# Editing a minibinder against a DUF5625 domain-containing protein

The target is a DUF5625 domain-containing protein from Morganellaceae.

Target sequence: MKVLQAHERFKNWRNIIIFMSCTLLMACSKYIDIYKPIDVSKSGQSVKFDFEISKEGNYQFALLFDTGDDYDEMKRRFKLFGSIYESGVKSPVSLRLVRNGQIFFDEKINAGGYGWGRAFYYGEKFINTAAREIKTLELPPGGYSAVITTLEDVPAFNGIESFVEFTYYDPKI

Starting binder sequence: MKKLILRIKNDETGEELVFTFDEFKEKYKEVFGIDIKKDLSKEEIKRNGLYFMFAAYGEIPEEIDVEEVEEED

Co-folded model of the target and the binder:
Amino acid sequence: MKVLQAHERFKNWRNIIIFMSCTLLMACSKYIDIYKPIDVSKSGQSVKFDFEISKEGNYQFALLFDTGDDYDEMKRRFKLFGSIYESGVKSPVSLRLVRNGQIFFDEKINAGGYGWGRAFYYGEKFINTAAREIKTLELPPGGYSAVITTLEDVPAFNGIESFVEFTYYDPKI
Amino acid sequence: MKKLILRIKNDETGEELVFTFDEFKEKYKEVFGIDIKKDLSKEEIKRNGLYFMFAAYGEIPEEIDVEEVEEED
């Protein structure tokens, strides 16, 4: 995923001359792309994580569901998650954000419907997931604490490995 | 030389999507932004083809075949 550099001003050629004596070998800035395991089949399951926003913009919380490693089970799960043909099973959650010590967002969300695919490595394990939106928010700079909590038992999701994802979201066109 | 071909069939319309595995890897990278594993079995390729159709299009295809074909020079 490519993220536009926050620094949109183009450097003057004078700045190039000043740089001749300096080599900036920085570790790549980490874009926010956080994955946390959660069991969405059980009520009262929580994930909590802290993060720092330095660039105001749009950010997204999503649920990711492992699609499995068996062809027939994958088809079963796709119907459960939702497709263009069938409504999926909802996953009710709450999302609470505290920014700089104050409640910024605190709502219940009935996450559901067909979304998109998200493939990633969790540790060394390659995982194909089906994703659905929890909430997309414009977040100003600050220190944040997020808590996502499952609100209901959803037995249909028993045994399906699931994650909360938090990412910088650029909905360009 | 041999190469792998994915055939993804829509039994209702008779339409077929056909990829070489190299083309499929490129499309997978384009859609998901991550490289698929290089050394996949035919069964793993079928599972990834199924995932791709669902994840990119919301489709659950009836049939996916993977076959080896001879490459001519």

Every structure here comes from a model, and every effect on binding is predicted from those structures rather than measured.

1. Changing G to L at position 58, in a binder loop, is predicted to impair binding. The glycine backbone hydrogen-bonds to target I84 and Y114, whereas the leucine variant cannot be placed reliably on the target. This close approach may need glycine's small size or backbone freedom. The starting design remains the reference.

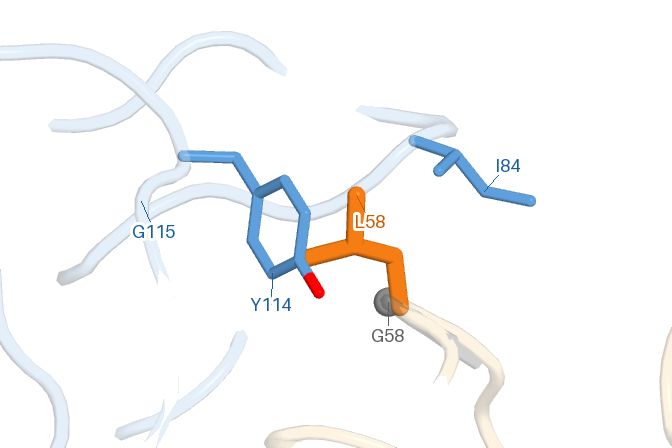
G to L at position 58 near target I84, Y114 and G115, overlaid on the earlier pose, with the old side chain gray, the new one orange and target residues blue. In every panel, a dashed line is a polar contact in that particular model; a bond that most other predictions lack is treated as absent in the text.

2. With Y to Q at position 51, in the binder's second helix, computed binding goes down. Tyrosine lies against target T67, N128 and T129 and hydrogen-bonds to the backbone of R118 and T129. Glutamine only touches target M74 and N128, perhaps because it is too short to reach polar partners. The binder also moves, losing backbone bonds to target G117 and I84. The edit is dropped.

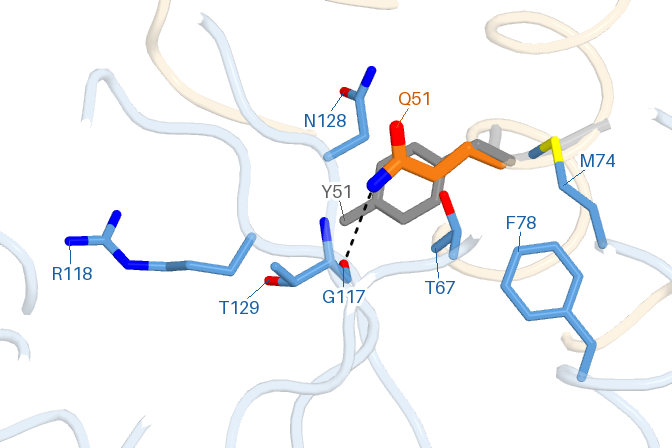
Y to Q at position 51 among target T67, M74, R118, N128 and T129, with the old binder overlaid on the new pose.

3. The loop edit I to L at position 64 leaves computed binding about the same. Either side chain only grazes target Y71, so rearranging its branches plausibly matters little. The binder repositions and its E62 loses a backbone bond to target K75, at no evident cost. The reference stands.

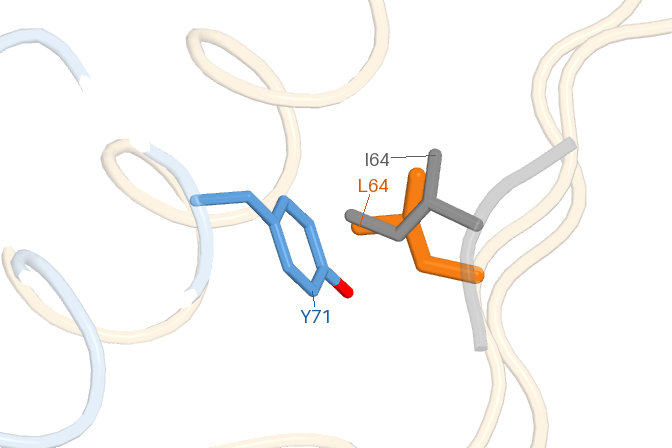
I to L at position 64 beside target Y71.

4. Replacing F with Y at position 54, in the second helix, is predicted to improve binding. Phenylalanine sits among target F78, F81, G82, S83 and A130. Tyrosine keeps F78 and A130, contacts Y114 and hydrogen-bonds to the backbone of G82, while its own backbone bonds to Y114. The hydroxyl probably adds a polar anchor to a ring that already fits. The binder also settles differently, bringing its L17 and M53 against target W13 and its Y57 against target I16, which may contribute. This candidate becomes the reference.

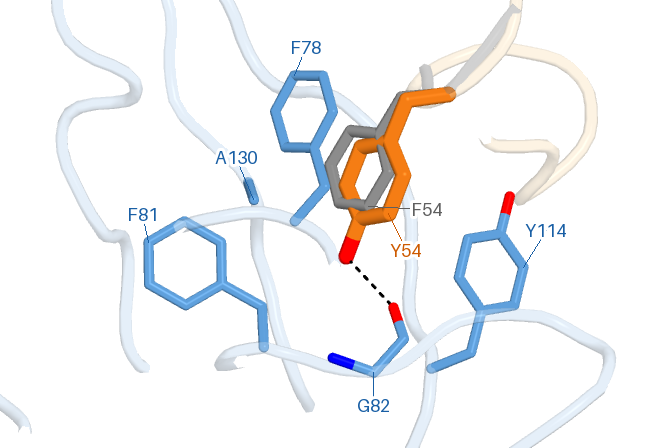
F to Y at position 54 among target F78, F81, G82, Y114 and A130, with the old binder overlaid on the new pose.

5. E to V at position 16, on the binder's second strand, makes little difference to predicted binding. The glutamate's backbone bonds to target R9, while valine has no lasting contact with the target. That bond appears dispensable, and the reference is unchanged.

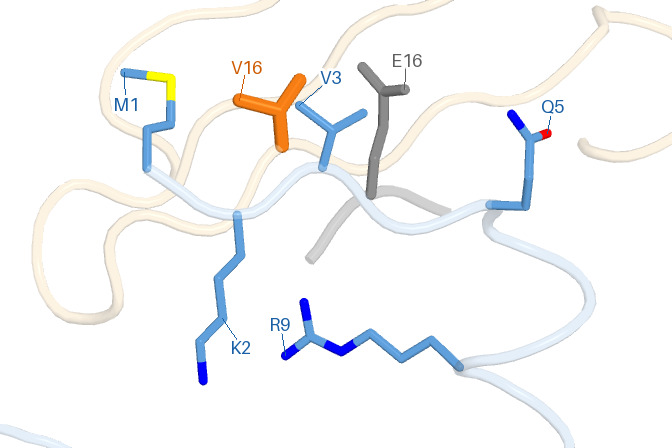
E to V at position 16 near target K2, V3, Q5 and R9.

6. Computed binding holds roughly level with I to V at position 64. The smaller valine keeps the backbone bond that isoleucine makes to target Y71 in this reference, and also rests against that residue. Binder Y28 and F32 gain contacts around target F126, N128 and A119, while binder L17 leaves target W13. These changes may offset each other, and the edit is not kept here.

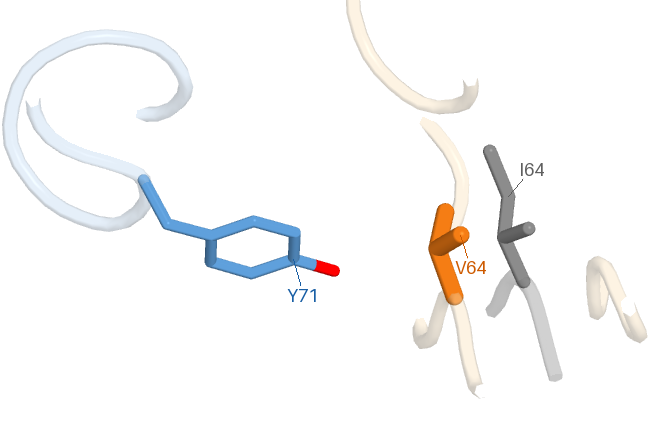
I to V at position 64 beside target Y71.

7. Turning E to A at position 59, in the loop after the second helix, has no clear effect on computed binding. Glutamate leans on target I84 and Y85 and hydrogen-bonds to Y85; alanine keeps none of this. A visible contact can be worth little, possibly because water serves these polar groups equally well. Glutamate stays.

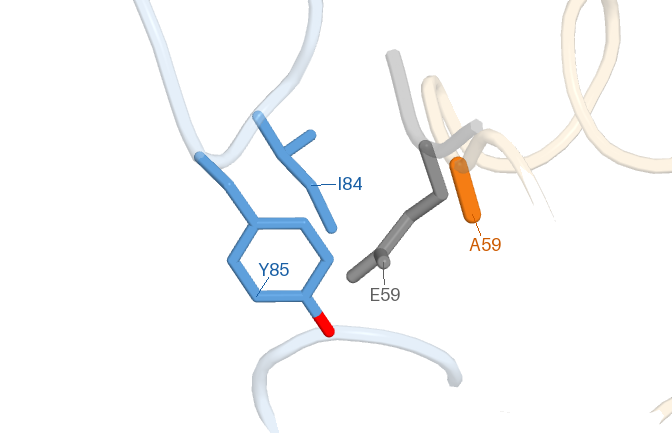
E to A at position 59 beside target I84 and Y85.

8. When the edit is Y to R at position 54, computed binding goes down sharply. Tyrosine nestles among target F78, Y114 and A130 and bonds to the G82 backbone, but with arginine the model finds no dependable arrangement of the complex. A flexible, charged chain is probably a poor substitute for a ring in this largely nonpolar pocket. The reference keeps tyrosine.

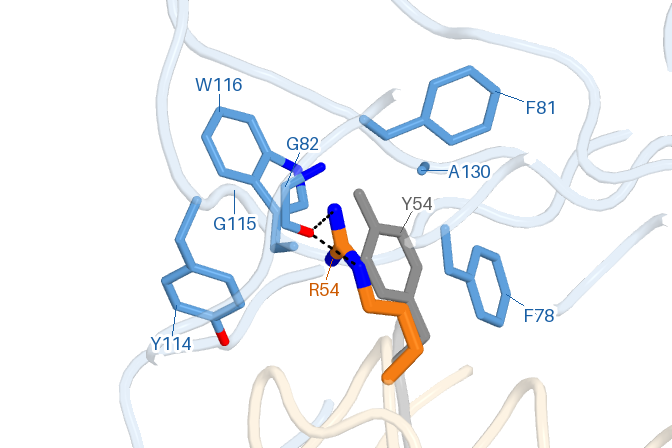
Y to R at position 54 among target F78, F81, G82, Y114 and A130.

9. Reversing a charge in the second helix, R to E at position 47, is predicted to impair binding. Arginine stretches along target D69, D70, Y71 and M74 and hydrogen-bonds to the D69 backbone. Glutamate retains only Y71, and binder Y54 loses touch with target Y114. The likely causes are the lost hydrogen-bond donor and a negative charge placed near the aspartates. The edit is discarded.

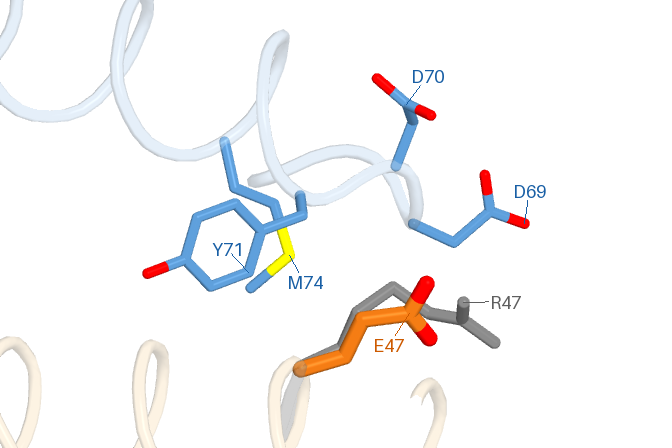
R to E at position 47 beside target D69, D70, Y71 and M74.

10. For L to E at position 50, on the same helix, computed binding goes down. Leucine fits against Y71, M74, K75 and F78 on a target helix. Glutamate gains a hydrogen bond to Y71 and stays near M74 and K75, but gives up F78. The new bond presumably cannot repay the cost of putting a charge on this hydrophobic patch. Leucine is retained.

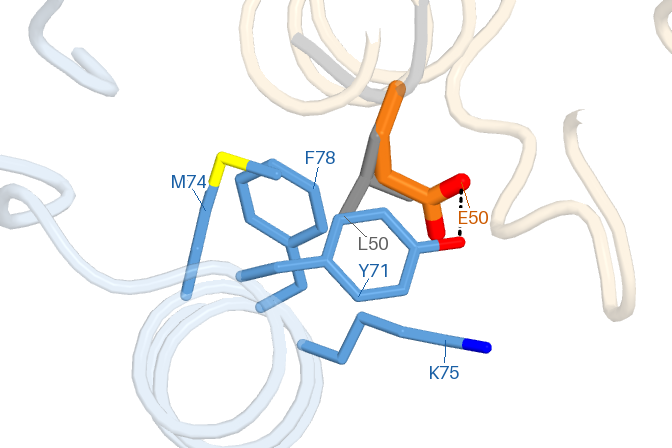
L to E at position 50 against target Y71, M74, K75 and F78.

11. Near the binder's C terminus, E to K at position 72 leaves predicted binding essentially unchanged. Neither residue engages the target consistently. The binder nonetheless moves, and its L17, M53 and Y57 lose their contacts with target W13 and I16, suggesting that these are not essential. The reference stays as it is.

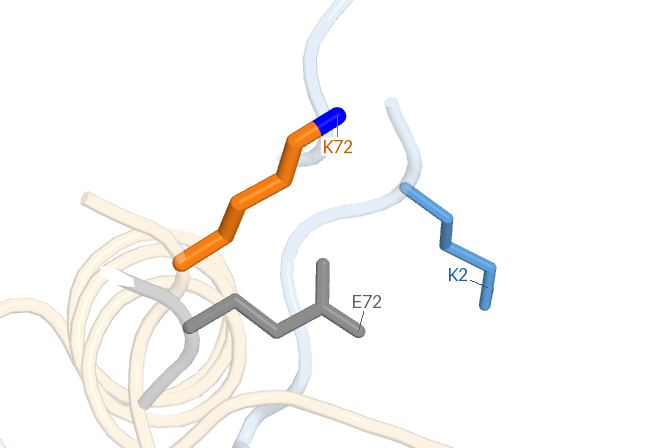
E to K at position 72, shown with target K2.

12. With Y to R at position 51, computed binding goes up. Arginine gives up tyrosine's bonds to the backbone of target R118 and T129, but still lies against T67 and N128 and adds M74. It hydrogen-bonds to T67 and the G68 backbone and forms a salt bridge with D69. Length and positive charge, both lacking in glutamine, probably let it exploit this acidic loop. Elsewhere, binder Y28 bonds to target N128 and binder F32 meets target R118 and A119, although binder A55 loses its bond to target G117. This is the new reference, carrying Y54 and R51.

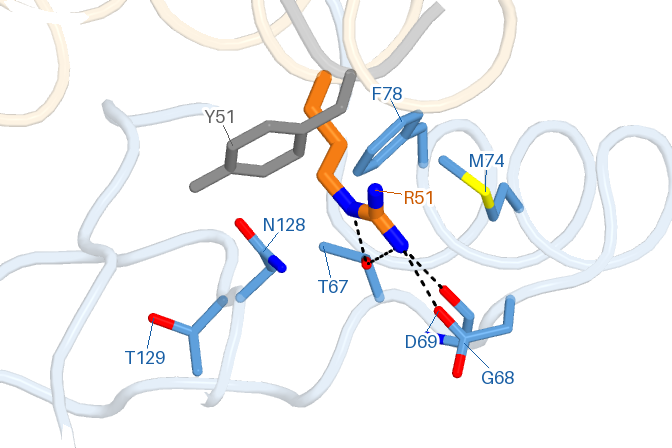
Y to R at position 51 among target T67, G68, D69, M74, N128 and T129.

13. I to V at position 64, now made alongside R51, is predicted to improve binding. Isoleucine only skims target Y71 in this reference, whereas valine rests against it and bonds to it through the backbone. Binder F32 also gains a backbone bond with target A119. The same edit was neutral in candidate 6, where isoleucine already made the Y71 bond, so its value seems to depend on the rest of the design. Valine joins the reference.

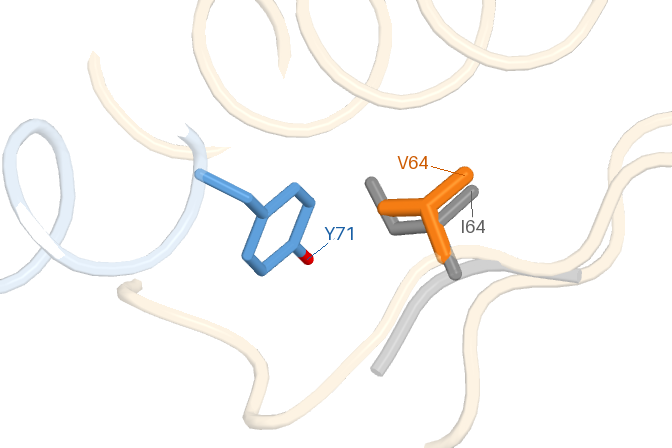
I to V at position 64 beside target Y71, with the old binder overlaid on the new pose.

14. Computed binding goes down with R to I at position 47. Isoleucine still touches target D69 and M74, but loses D70 and arginine's bond to the D69 backbone. Binder R51 also loses its salt bridge with D69. Since both an acidic and a hydrophobic replacement fall short, the site appears to favor a long, positive hydrogen-bond donor. Arginine stays.

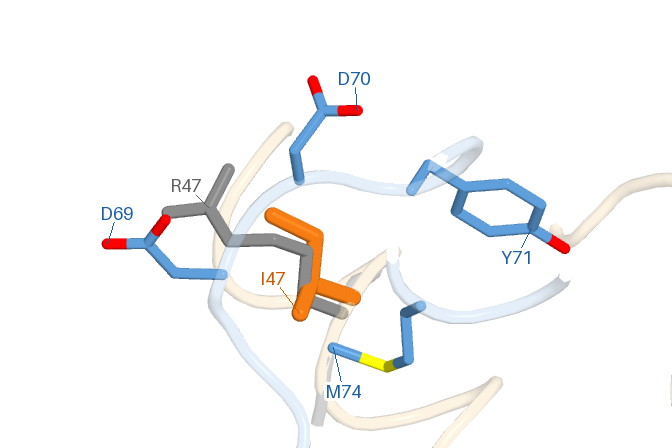
R to I at position 47 beside target D69, D70, Y71 and M74.

15. E to Y at position 12, in a binder loop, is about neutral for predicted binding. Glutamate has no regular partner, while tyrosine reaches target Y85. Meanwhile binder N10 and L17 come away from target W13, and L17 from target I17, so the gain may simply be traded away. The edit is not carried forward.

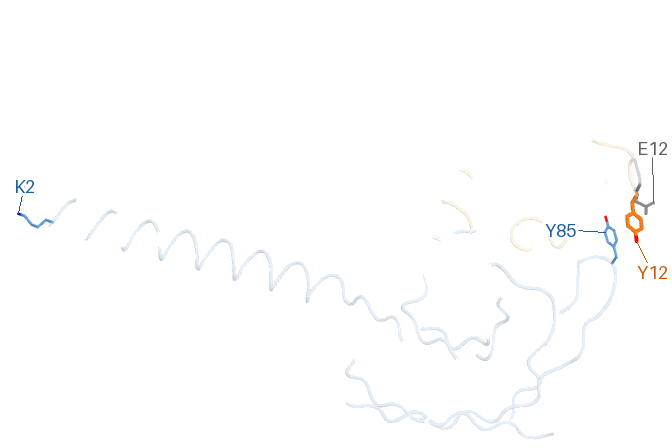
E to Y at position 12, shown with target K2 and Y85.

16. Swapping A to S at position 55, in the second helix, is predicted to impair binding. Alanine's methyl group sits against target W116; serine instead hydrogen-bonds to the G117 backbone. Binder F32 loses its backbone bond with target A119, and binder R51 no longer lies against target T67. The site seems to prefer a small nonpolar contact to an extra hydrogen bond. The reference keeps alanine.

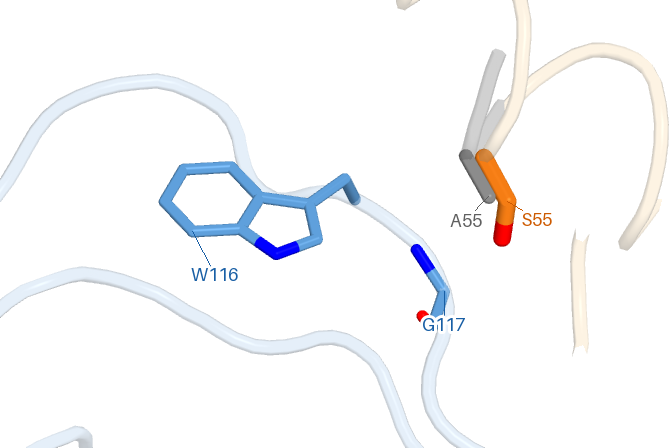
A to S at position 55 beside target W116 and G117.

17. A to F at position 55 sends computed binding down steeply. Phenylalanine touches target G117 and A130 as well as alanine's partner W116, but the binder is displaced and its N10 and L17 leave the target helix bearing W13 and I17. The ring is probably too bulky for the space, despite its added contacts. The reference is unchanged.

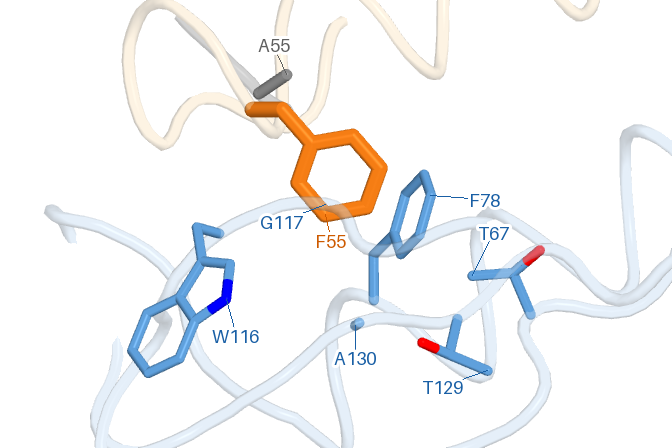
A to F at position 55 among target W116, G117, T129 and A130, with the old binder overlaid on the new pose.

18. With A to G at position 55, computed binding goes down by a large margin. Glycine makes a backbone bond with target G117 but loses alanine's contact with W116. Binder Y28 and F32 also lose their bonds to target N128 and A119. Removing the methyl group may leave a gap and loosen the helix, since glycine favors helices much less than alanine does. Alanine is kept.

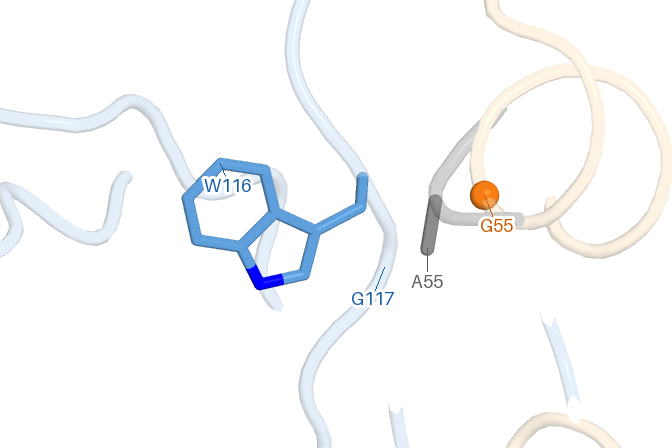
A to G at position 55 beside target W116 and G117.

The best design overall is candidate 13, which combines F to Y at position 54, Y to R at position 51 and I to V at position 64. Its predicted binding is far better than the starting design's, and its interface is modelled with confidence.

Final binder sequence: MKKLILRIKNDETGEELVFTFDEFKEKYKEVFGIDIKKDLSKEEIKRNGLRFMYAAYGEIPEEVDVEEVEEED

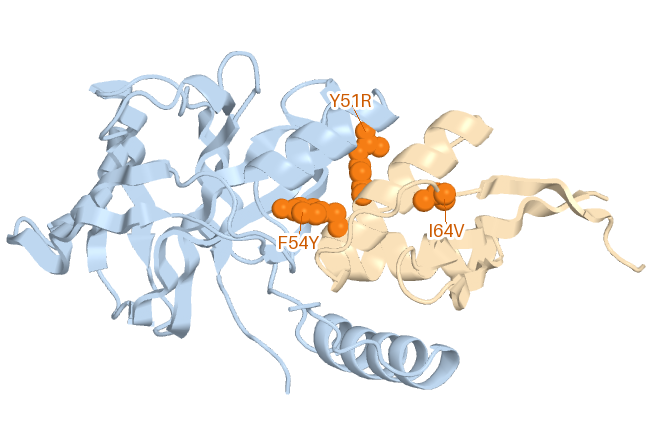
The whole final complex, with the target pale blue, the binder pale orange and side chains that differ from the start as orange spheres.

For this target, the predictions favor an interface carried by the binder's second helix. Arginines at positions 47 and 51 suit the acidic target loop around D69. Position 50 favors a hydrophobic side chain, leucine, against target Y71, M74 and F78. Position 54 favors an aromatic ring, best tyrosine, which also bonds to the target's G82 backbone. Position 55 favors alanine against target W116, with smaller, larger and more polar residues all faring worse. Beyond the helix, glycine suits the close approach of position 58 to target I84, and valine at position 64 helps beside target Y71 once R51 is present.

The predictions argue against glutamate or isoleucine at 47, glutamate at 50, glutamine at 51, arginine at 54 and bulk at 55 or 58. Binder positions 12, 16, 59 and 72 tolerate the edits tried, with no computed gain.